# Antibody variants against a charged surface of A5USE3

The site on the target, UniProt A5USE3, poses a mixed chemical problem. Arginines and acidic residues lie among exposed hydrophobic side chains and glutamines, so an antibody must cover nonpolar surface without stranding charges or hydrogen-bonding groups.

Target sequence: MVIHAIVPVKELHRAKQRLARVLDAHERRALSLAMLNDVLVALSYSPVSRIIVIGRDVETGHTARAHGAAFVIDQSAALNDALHQAAADIPDHAAALVAPSDLPLLGAEDVIALTCISGDKPGVAIAPAHDGGTNLLLVSPVVGWTFLFGPDSLTHHIAAARQRHLPVHLLRLPHLERDIDDIDDLIWLAQQPGDTSAQRLARMFLERKGAQLWQSSDMPPH

Starting antibody Fv: VH: QVQLVQSGAEVKKPGASVKVSCKASGYTFKAFAMHWVRQAPGQGLEWMGWINTETGKPTYADDFKGRVTMTTDTSTSTAYMELRSLRSDDTAVYYCARDIAWGMDYWGQGTLVTVSS VL: EIVMTQSPATLSVSPGERATLSCKASQSVDLYLAWYQQKPGQAPRLLIYDTSYRATGIPARFSGSGSGTEFTLTISSLQSEDFAVYYCQQWYYWPYTFGQGTKLEIK

The predicted pose of the binder on its target:
Amino acid sequence: MVIHAIVPVKELHRAKQRLARVLDAHERRALSLAMLNDVLVALSYSPVSRIIVIGRDVETGHTARAHGAAFVIDQSAALNDALHQAAADIPDHAAALVAPSDLPLLGAEDVIALTCISGDKPGVAIAPAHDGGTNLLLVSPVVGWTFLFGPDSLTHHIAAARQRHLPVHLLRLPHLERDIDDIDDLIWLAQQPGDTSAQRLARMFLERKGAQLWQSSDMPPH
Amino acid sequence: QVQLVQSGAEVKKPGASVKVSCKASGYTFKAFAMHWVRQAPGQGLEWMGWINTETGKPTYADDFKGRVTMTTDTSTSTAYMELRSLRSDDTAVYYCARDIAWGMDYWGQGTLVTVSS
Amino acid sequence: EIVMTQSPATLSVSPGERATLSCKASQSVDLYLAWYQQKPGQAPRLLIYDTSYRATGIPARFSGSGSGTEFTLTISSLQSEDFAVYYCQQWYYWPYTFGQGTKLEIK
Repeated sequence: MVIHAIVPVKELHRAKQRLARVLDAHERRALSLAMLNDVLVALSYSPVSRIIVIGRDVETGHTARAHGAAFVIDQSAALNDALHQAAADIPDHAAALVAPSDLPLLGAEDVIALTCISGDKPGVAIAPAHDGGTNLLLVSPVVGWTFLFGPDSLTHHIAAARQRHLPVHLLRLPHLERDIDDIDDLIWLAQQPGDTSAQRLARMFLERKGAQLWQSSDMPPH
Repeated sequence: QVQLVQSGAEVKKPGASVKVSCKASGYTFKAFAMHWVRQAPGQGLEWMGWINTETGKPTYADDFKGRVTMTTDTSTSTAYMELRSLRSDDTAVYYCARDIAWGMDYWGQGTLVTVSS
Repeated sequence: EIVMTQSPATLSVSPGERATLSCKASQSVDLYLAWYQQKPGQAPRLLIYDTSYRATGIPARFSGSGSGTEFTLTISSLQSEDFAVYYCQQWYYWPYTFGQGTKLEIK
């Protein structure tokens, strides 16, 4: 199976706006680029044949090039249109893997598991999000596929696969289901095992914000 | 080498329409959006809108919404801008320019549209 | 809509000297700022993008700086070919508006 990964990247000034109460614009930009770097590292150790980053920022393009990924300029404001644009260059018989740029704990093993569950046969493999969305999508073959990311996208992608007579495989990956949207998510990320670029930044930012974050008696018990 | 070659100068009466063409060469037309920018004589640059060359979807500046239509023909790598209900203050040089997300790196030579009775 | 305001309207400078052109945005545009040069009868030419990166083929005497709402184009050691009109443009959000221009002329 030949797999082309697509990594759509939101304009950096629009990313992580809910963190604006604790991180300034420069810090949020750095965090978004660190997460992109971590996703690209994970994909580079996976069985994908090519990585396509699509976005509208100079630094996004620099990050993509640093990992040997192709960089495509996004002509649209909508995620699904950007995905169709990136997929236009994928050979008809190849598979497409959609991986968001903000999965801070994505590992190569997650991509391998997704490809193994679908096998070398036509089909759709999905790692669902906890909110009814889609964290990872693998479609084989990519020709004629319509991307339907957004609210309830899990249901919409399953329906699209069935309409095309493609089998659907679901793989739950709980460590990918937490979005980094607020200070509690940033603390959680910093506490997870590992040493990703995003984790190093999270730890550094939290250290800068002072001792009250280390004295967090209101952190939820596990 | 990247080139954007526009159609020739036009003279129009008030109330008429004009359609300016922009033929692209030297790059993959569908990979880059196309902007339209105008400049009245002795004045600055005014952004009119852009068109997604992959989908054909345009986005217009508010001042031109309702009077402008931007289209593409991907088989000839050509972008078009049509401005309707022309007024004398629409007299300007009209440019097409290639989008690279952080600027417009290649520009057409410009098309002078003169609106006079 | 984000309004871009350039100053001065006209700047008279001698060859070999330094020119400093200002561009102010009505709201933050982060680093999403481009500069163009336009000579009479020609299309604009991209000089600087993302505040400080020079476009391909632009000489090192052109530099850009700033962030947020205030930006500067600096031309060190002016050459005769640098006397033109200069425009800033924000790339933060459409409509991608231009400043009104600064004319750089020989003193």

All structures and binding outcomes here are computed, not measured. Antibody residues are labelled heavy or light and numbered sequentially along each chain. Each step is compared with the template, the best design up to that point.

## The light-chain contacts and heavy CDRs

In step 1, light Tyr49Trp with light Tyr93Trp is predicted to weaken binding greatly. In the template, light framework residue Tyr49 rests against target Val58, and light Tyr93 in CDR-L3 against target Arg14. The larger indoles may fit poorly, but the variant has no reliable docking, and neither mutation is tested alone.

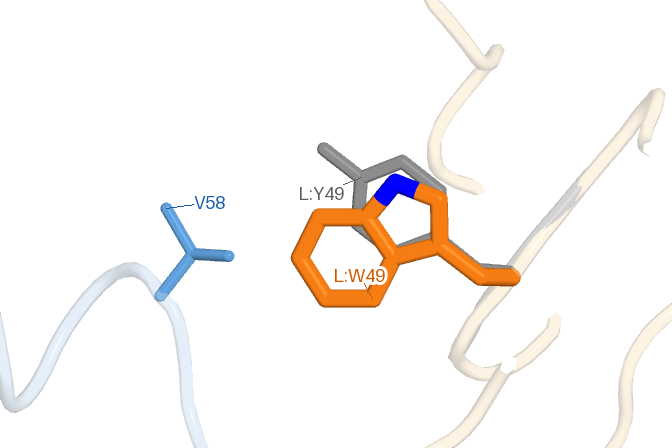
Light Tyr49Trp near target Val58, with the old binder laid onto the new pose, the old side chain gray, the new one orange and target residues blue. These views use one predicted model apiece and draw its polar contacts as dashes; the text counts only contacts that most of the models share.

In step 2, the heavy Ala101Glu variant loses much of the template's predicted binding strength. The CDR-H3 alanine lies against target Arg56, whereas the glutamate variant cannot be placed with confidence. Although glutamate could pair with arginine, there is probably too little room for it here.

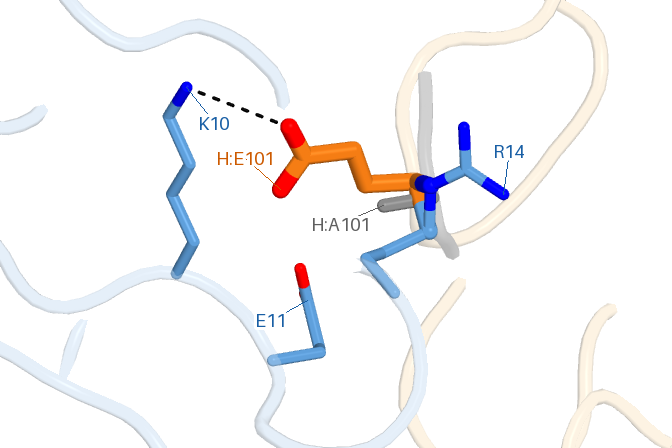
Heavy Ala101Glu with target Lys10, Glu11 and Arg14, the old binder laid onto the new pose.

For heavy Glu54Met with heavy Ala101Gly, step 3, the computed change in binding is an increase. In CDR-H2, methionine retains glutamate's contact with target Gln85 and also reaches target Ala88, a suitable partner for a flexible nonpolar chain. Glycine gives up alanine's packing and only grazes target Arg56 and Ile73, while heavy Asn52 gains a hydrogen bond to the backbone of target Gln75. Either mutation could account for the gain, and both enter the template.

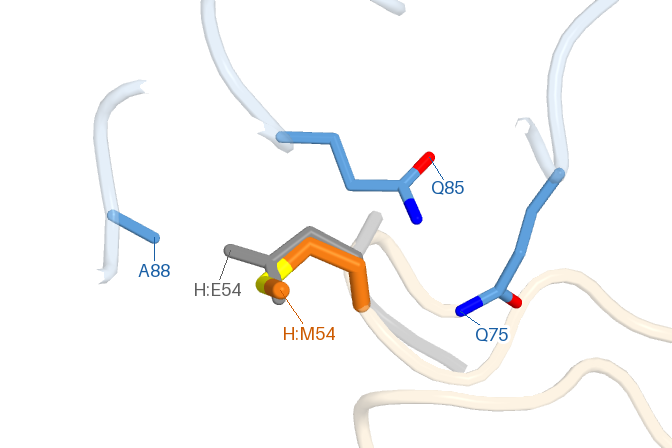
Heavy Glu54Met with target Gln75, Gln85 and Ala88.

In step 4, heavy Gly101Ser is predicted to weaken binding sharply. Glycine's faint contacts with target Arg56 and Ile73 give way to an uncertain pose. Since alanine is accommodated in the starting design, size alone is an incomplete explanation; the hydroxyl may lack a partner in this confined space.

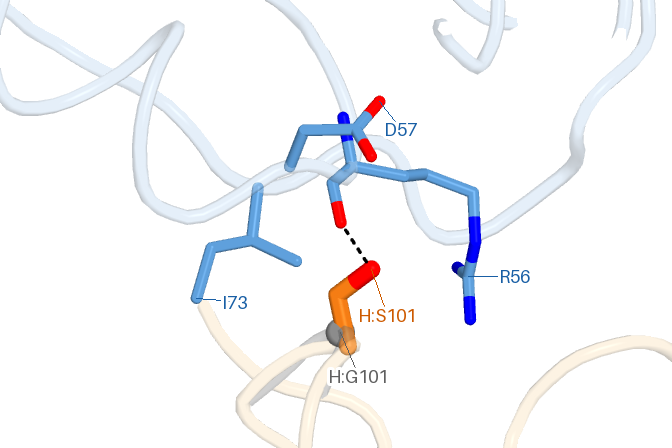
Heavy Gly101Ser with target Arg56, Asp57 and Ile73.

In step 5, the variant carrying heavy Met54Glu and light Asp50Glu falls far below the template in modelled strength, with no dependable pose. It replaces the methionine that meets target Gln85 and Ala88, and lengthens a CDR-L2 acid that forms a salt bridge with target Arg29, touches Val58 and lies near Glu59. The longer acid might spoil the bridge or increase repulsion, but its effect cannot be separated from the heavy-chain reversion.

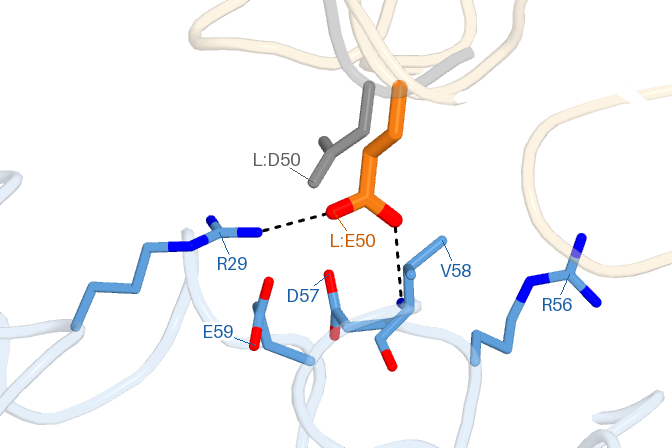
Light Asp50Glu with target Arg29, Val58 and Glu59.

For heavy Ala31Asn with heavy Gly101Leu, step 6, the prediction is a large decrease in binding. The CDR-H1 alanine only brushes target Ile73 and Gln75, as the glycine does target Arg56 and Ile73, and the variant's placement is unreliable. Crowding by leucine would fit the earlier results at heavy 101, although the asparagine may contribute.

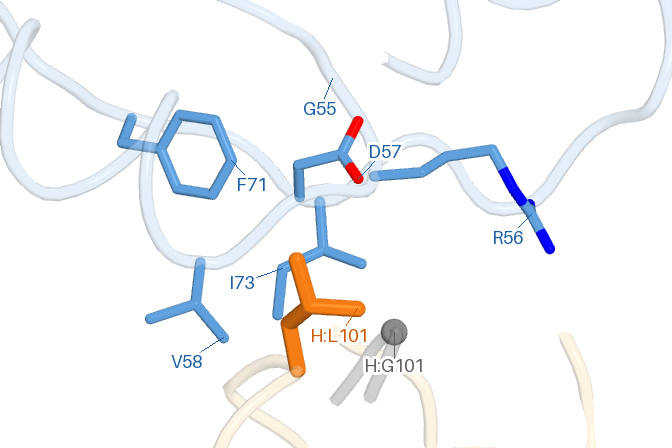
Heavy Gly101Leu with target Arg56, Asp57, Phe71 and Ile73.

## The interface edges

In step 7, light Asp30Asn greatly weakens predicted binding. This CDR-L1 aspartate makes only marginal contact with target His13 and Ala25, yet the similarly sized amide leaves the docking unresolved. The contacts do not explain the loss, though longer-range attraction to the target's arginines is one possibility.

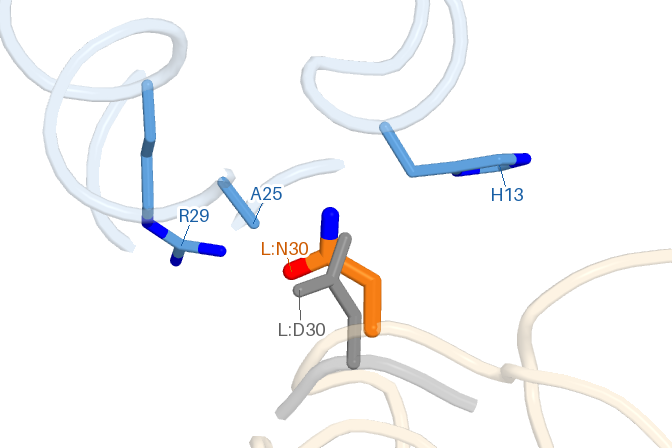
Light Asp30Asn with target His13, Ala25 and Arg29.

In step 8, the variant with heavy Ala31Ser and light Tyr93Asp gains predicted strength over the template. Serine, like alanine, just skims target Ile73 and Gln75. Light Tyr93 has no consistent contact in this template, whereas aspartate forms a salt bridge with target Arg14. That pairing is a plausible cause, though it is not isolated, and both mutations are carried forward.

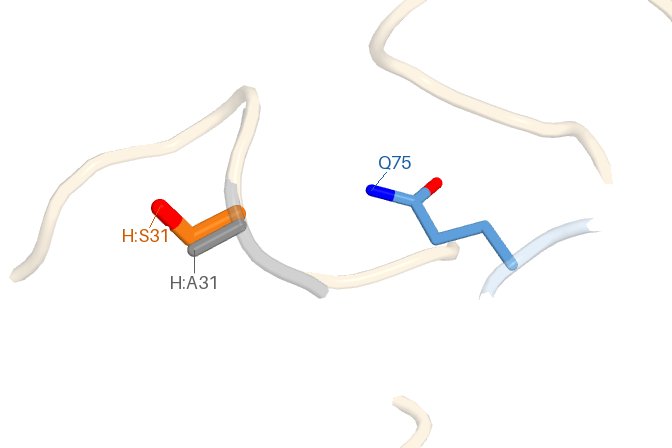
Heavy Ala31Ser with target Gln75.

## Around target Arg56

For heavy Asp99Trp, step 9, computed binding shows a steep decrease. The CDR-H3 aspartate forms a salt bridge with target Arg56, and the tryptophan variant finds no convincing pose. The lost charge, the added bulk or both could be responsible.

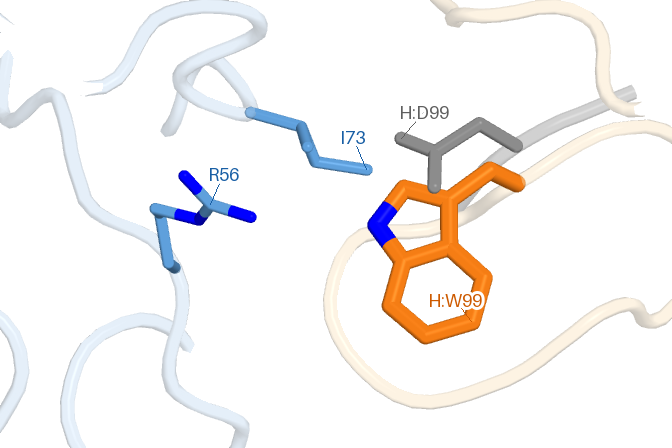
Heavy Asp99Trp with target Arg56 and Ile73.

In step 10, heavy Trp50Leu leaves predicted binding about unchanged. The CDR-H2 tryptophan lies against target Arg56, while leucine scarcely reaches target Gln75, and light Tyr32 loses a hydrogen bond to target His13. New contacts with target Asp81, packing from heavy Thr55 and a salt bridge from heavy Lys57, may compensate. The template keeps tryptophan.

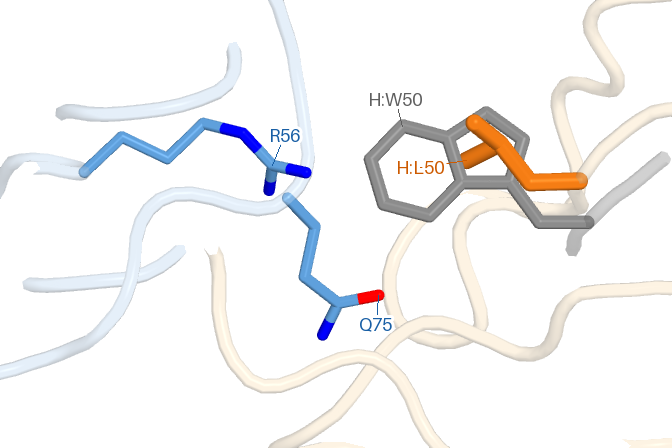
Heavy Trp50Leu with target Arg56 and Gln75.

## The CDR1 loops and CDR-H3

In step 11, the light Leu31Ser variant gains modelled binding strength and becomes the template. The CDR-L1 leucine has no stable target contact, and serine only grazes target Arg29. A small polar residue may suit this charged edge better than an unused hydrophobic one, but the contacts offer little explanation.

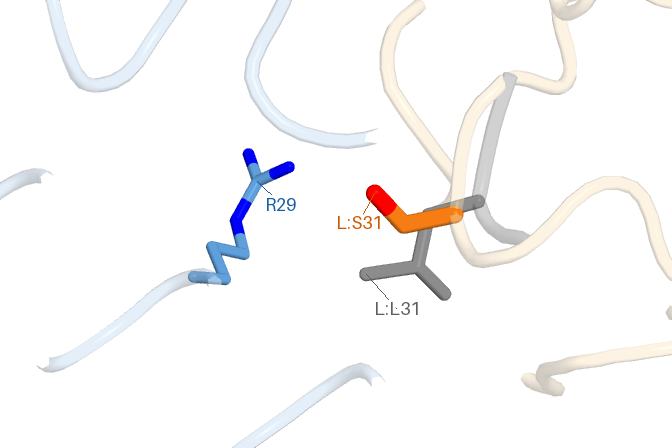
Light Leu31Ser with target Arg29.

For heavy Phe32Trp, step 12, the expected change in binding is a large decrease. Either ring at this CDR-H1 position meets target Ile73, but with tryptophan, heavy Met54 loses its packing against target Gln85 and light Tyr32 a hydrogen bond to target His13. Losses in both chains suggest that the wider ring shifts how the antibody sits.

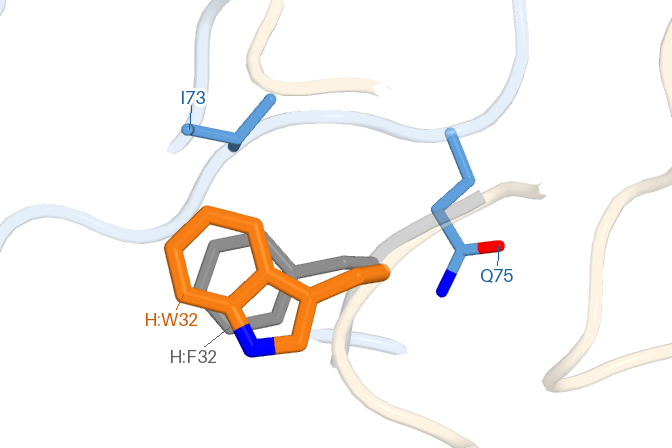
Heavy Phe32Trp with target Ile73 and Gln75.

In step 13, heavy Phe32Tyr slightly strengthens predicted binding and joins the template. Tyrosine keeps phenylalanine's single ring and its contact with target Ile73. No new hydrogen bond appears to explain the small gain.

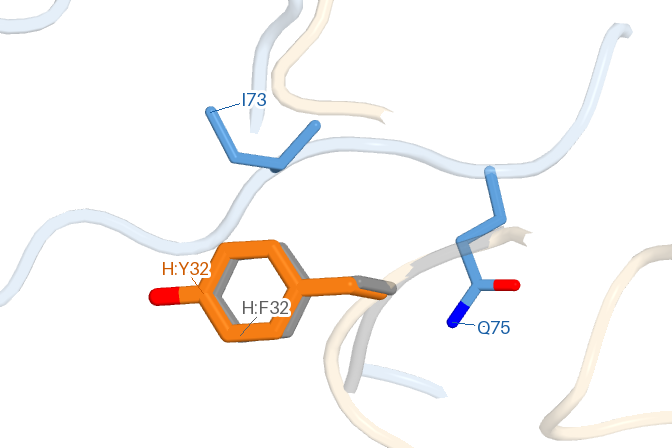
Heavy Phe32Tyr with target Ile73 and Gln75.

In step 14, the variant with heavy Lys30Val and heavy Asp99Phe loses a great deal of predicted strength, and its docking is uncertain. In the template, the CDR-H1 lysine hydrogen-bonds through its backbone to target Gln75, and the aspartate pairs with target Arg56. Valine could in principle keep a backbone bond, but phenylalanine cannot form a salt bridge. That reading agrees with step 9 without clearing the valine.

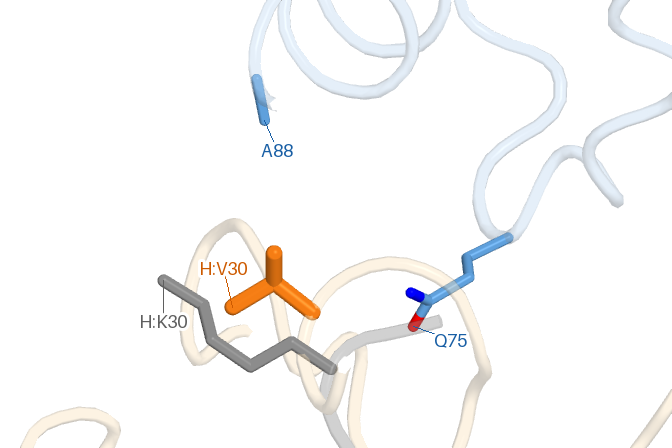
Heavy Lys30Val with target Gln75 and Ala88.

For heavy Ser31Leu with heavy Gly101Asn, step 15, the computed result is a large drop in binding. Serine lightly touches target Ile73, Gln75 and Gln85, and glycine target Arg56 and Ile73; with both enlarged, no trustworthy pose emerges. Limited room at heavy 101 is again plausible, although the two effects are not separated.

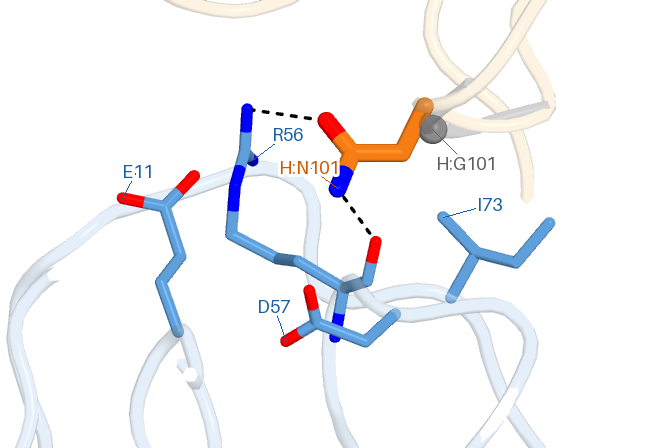
Heavy Gly101Asn with target Glu11, Arg56, Asp57 and Ile73.

## The whole interface

The best design is the template from step 13, predicted to bind far better than the start. It carries heavy Ala31Ser, Phe32Tyr, Glu54Met and Ala101Gly, with light Leu31Ser and Tyr93Asp.

Its sequence: VH: QVQLVQSGAEVKKPGASVKVSCKASGYTFKSYAMHWVRQAPGQGLEWMGWINTMTGKPTYADDFKGRVTMTTDTSTSTAYMELRSLRSDDTAVYYCARDIGWGMDYWGQGTLVTVSS VL: EIVMTQSPATLSVSPGERATLSCKASQSVDSYLAWYQQKPGQAPRLLIYDTSYRATGIPARFSGSGSGTEFTLTISSLQSEDFAVYYCQQWYDWPYTFGQGTKLEIK

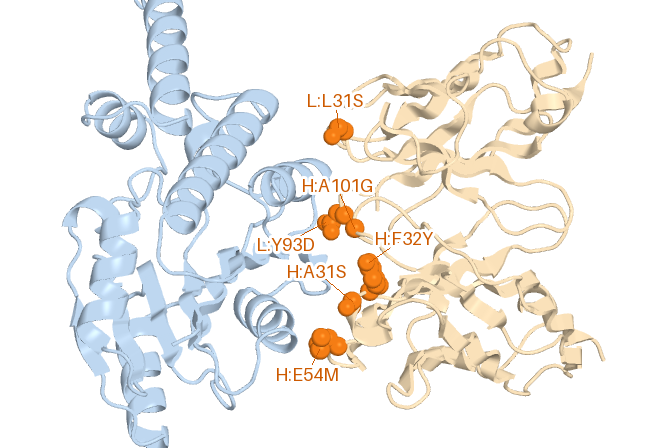
The final complex, with the target pale blue, the binder pale orange and side chains that differ from the start as orange spheres.

The predictions favor aspartates facing the target's arginines: heavy 99 at Arg56, light 50 at Arg29 and light 93 at Arg14. Aromatic residues supply much of the packing, with heavy Trp102 spanning target Arg56 to Val58, Phe71 and Ile73, light Tyr49 and Tyr53 covering target Val58, and light Tyr32 and Tyr92 engaging target His13. Heavy residues 30, 33, 52 and 53 hold target Gln75 with hydrogen bonds, mostly involving backbone. Many of these roles rest on modelled contacts rather than single mutations.

Among the variants, the predictions favor tyrosine or phenylalanine at heavy 32, serine at light 31, and methionine at heavy 54 together with glycine at heavy 101, while heavy 50 accepts tryptophan or leucine. They argue against tryptophan at heavy 32, polar or bulky side chains at heavy 101, aromatic replacements for heavy Asp99, and neutralizing light Asp30, however peripheral it looks.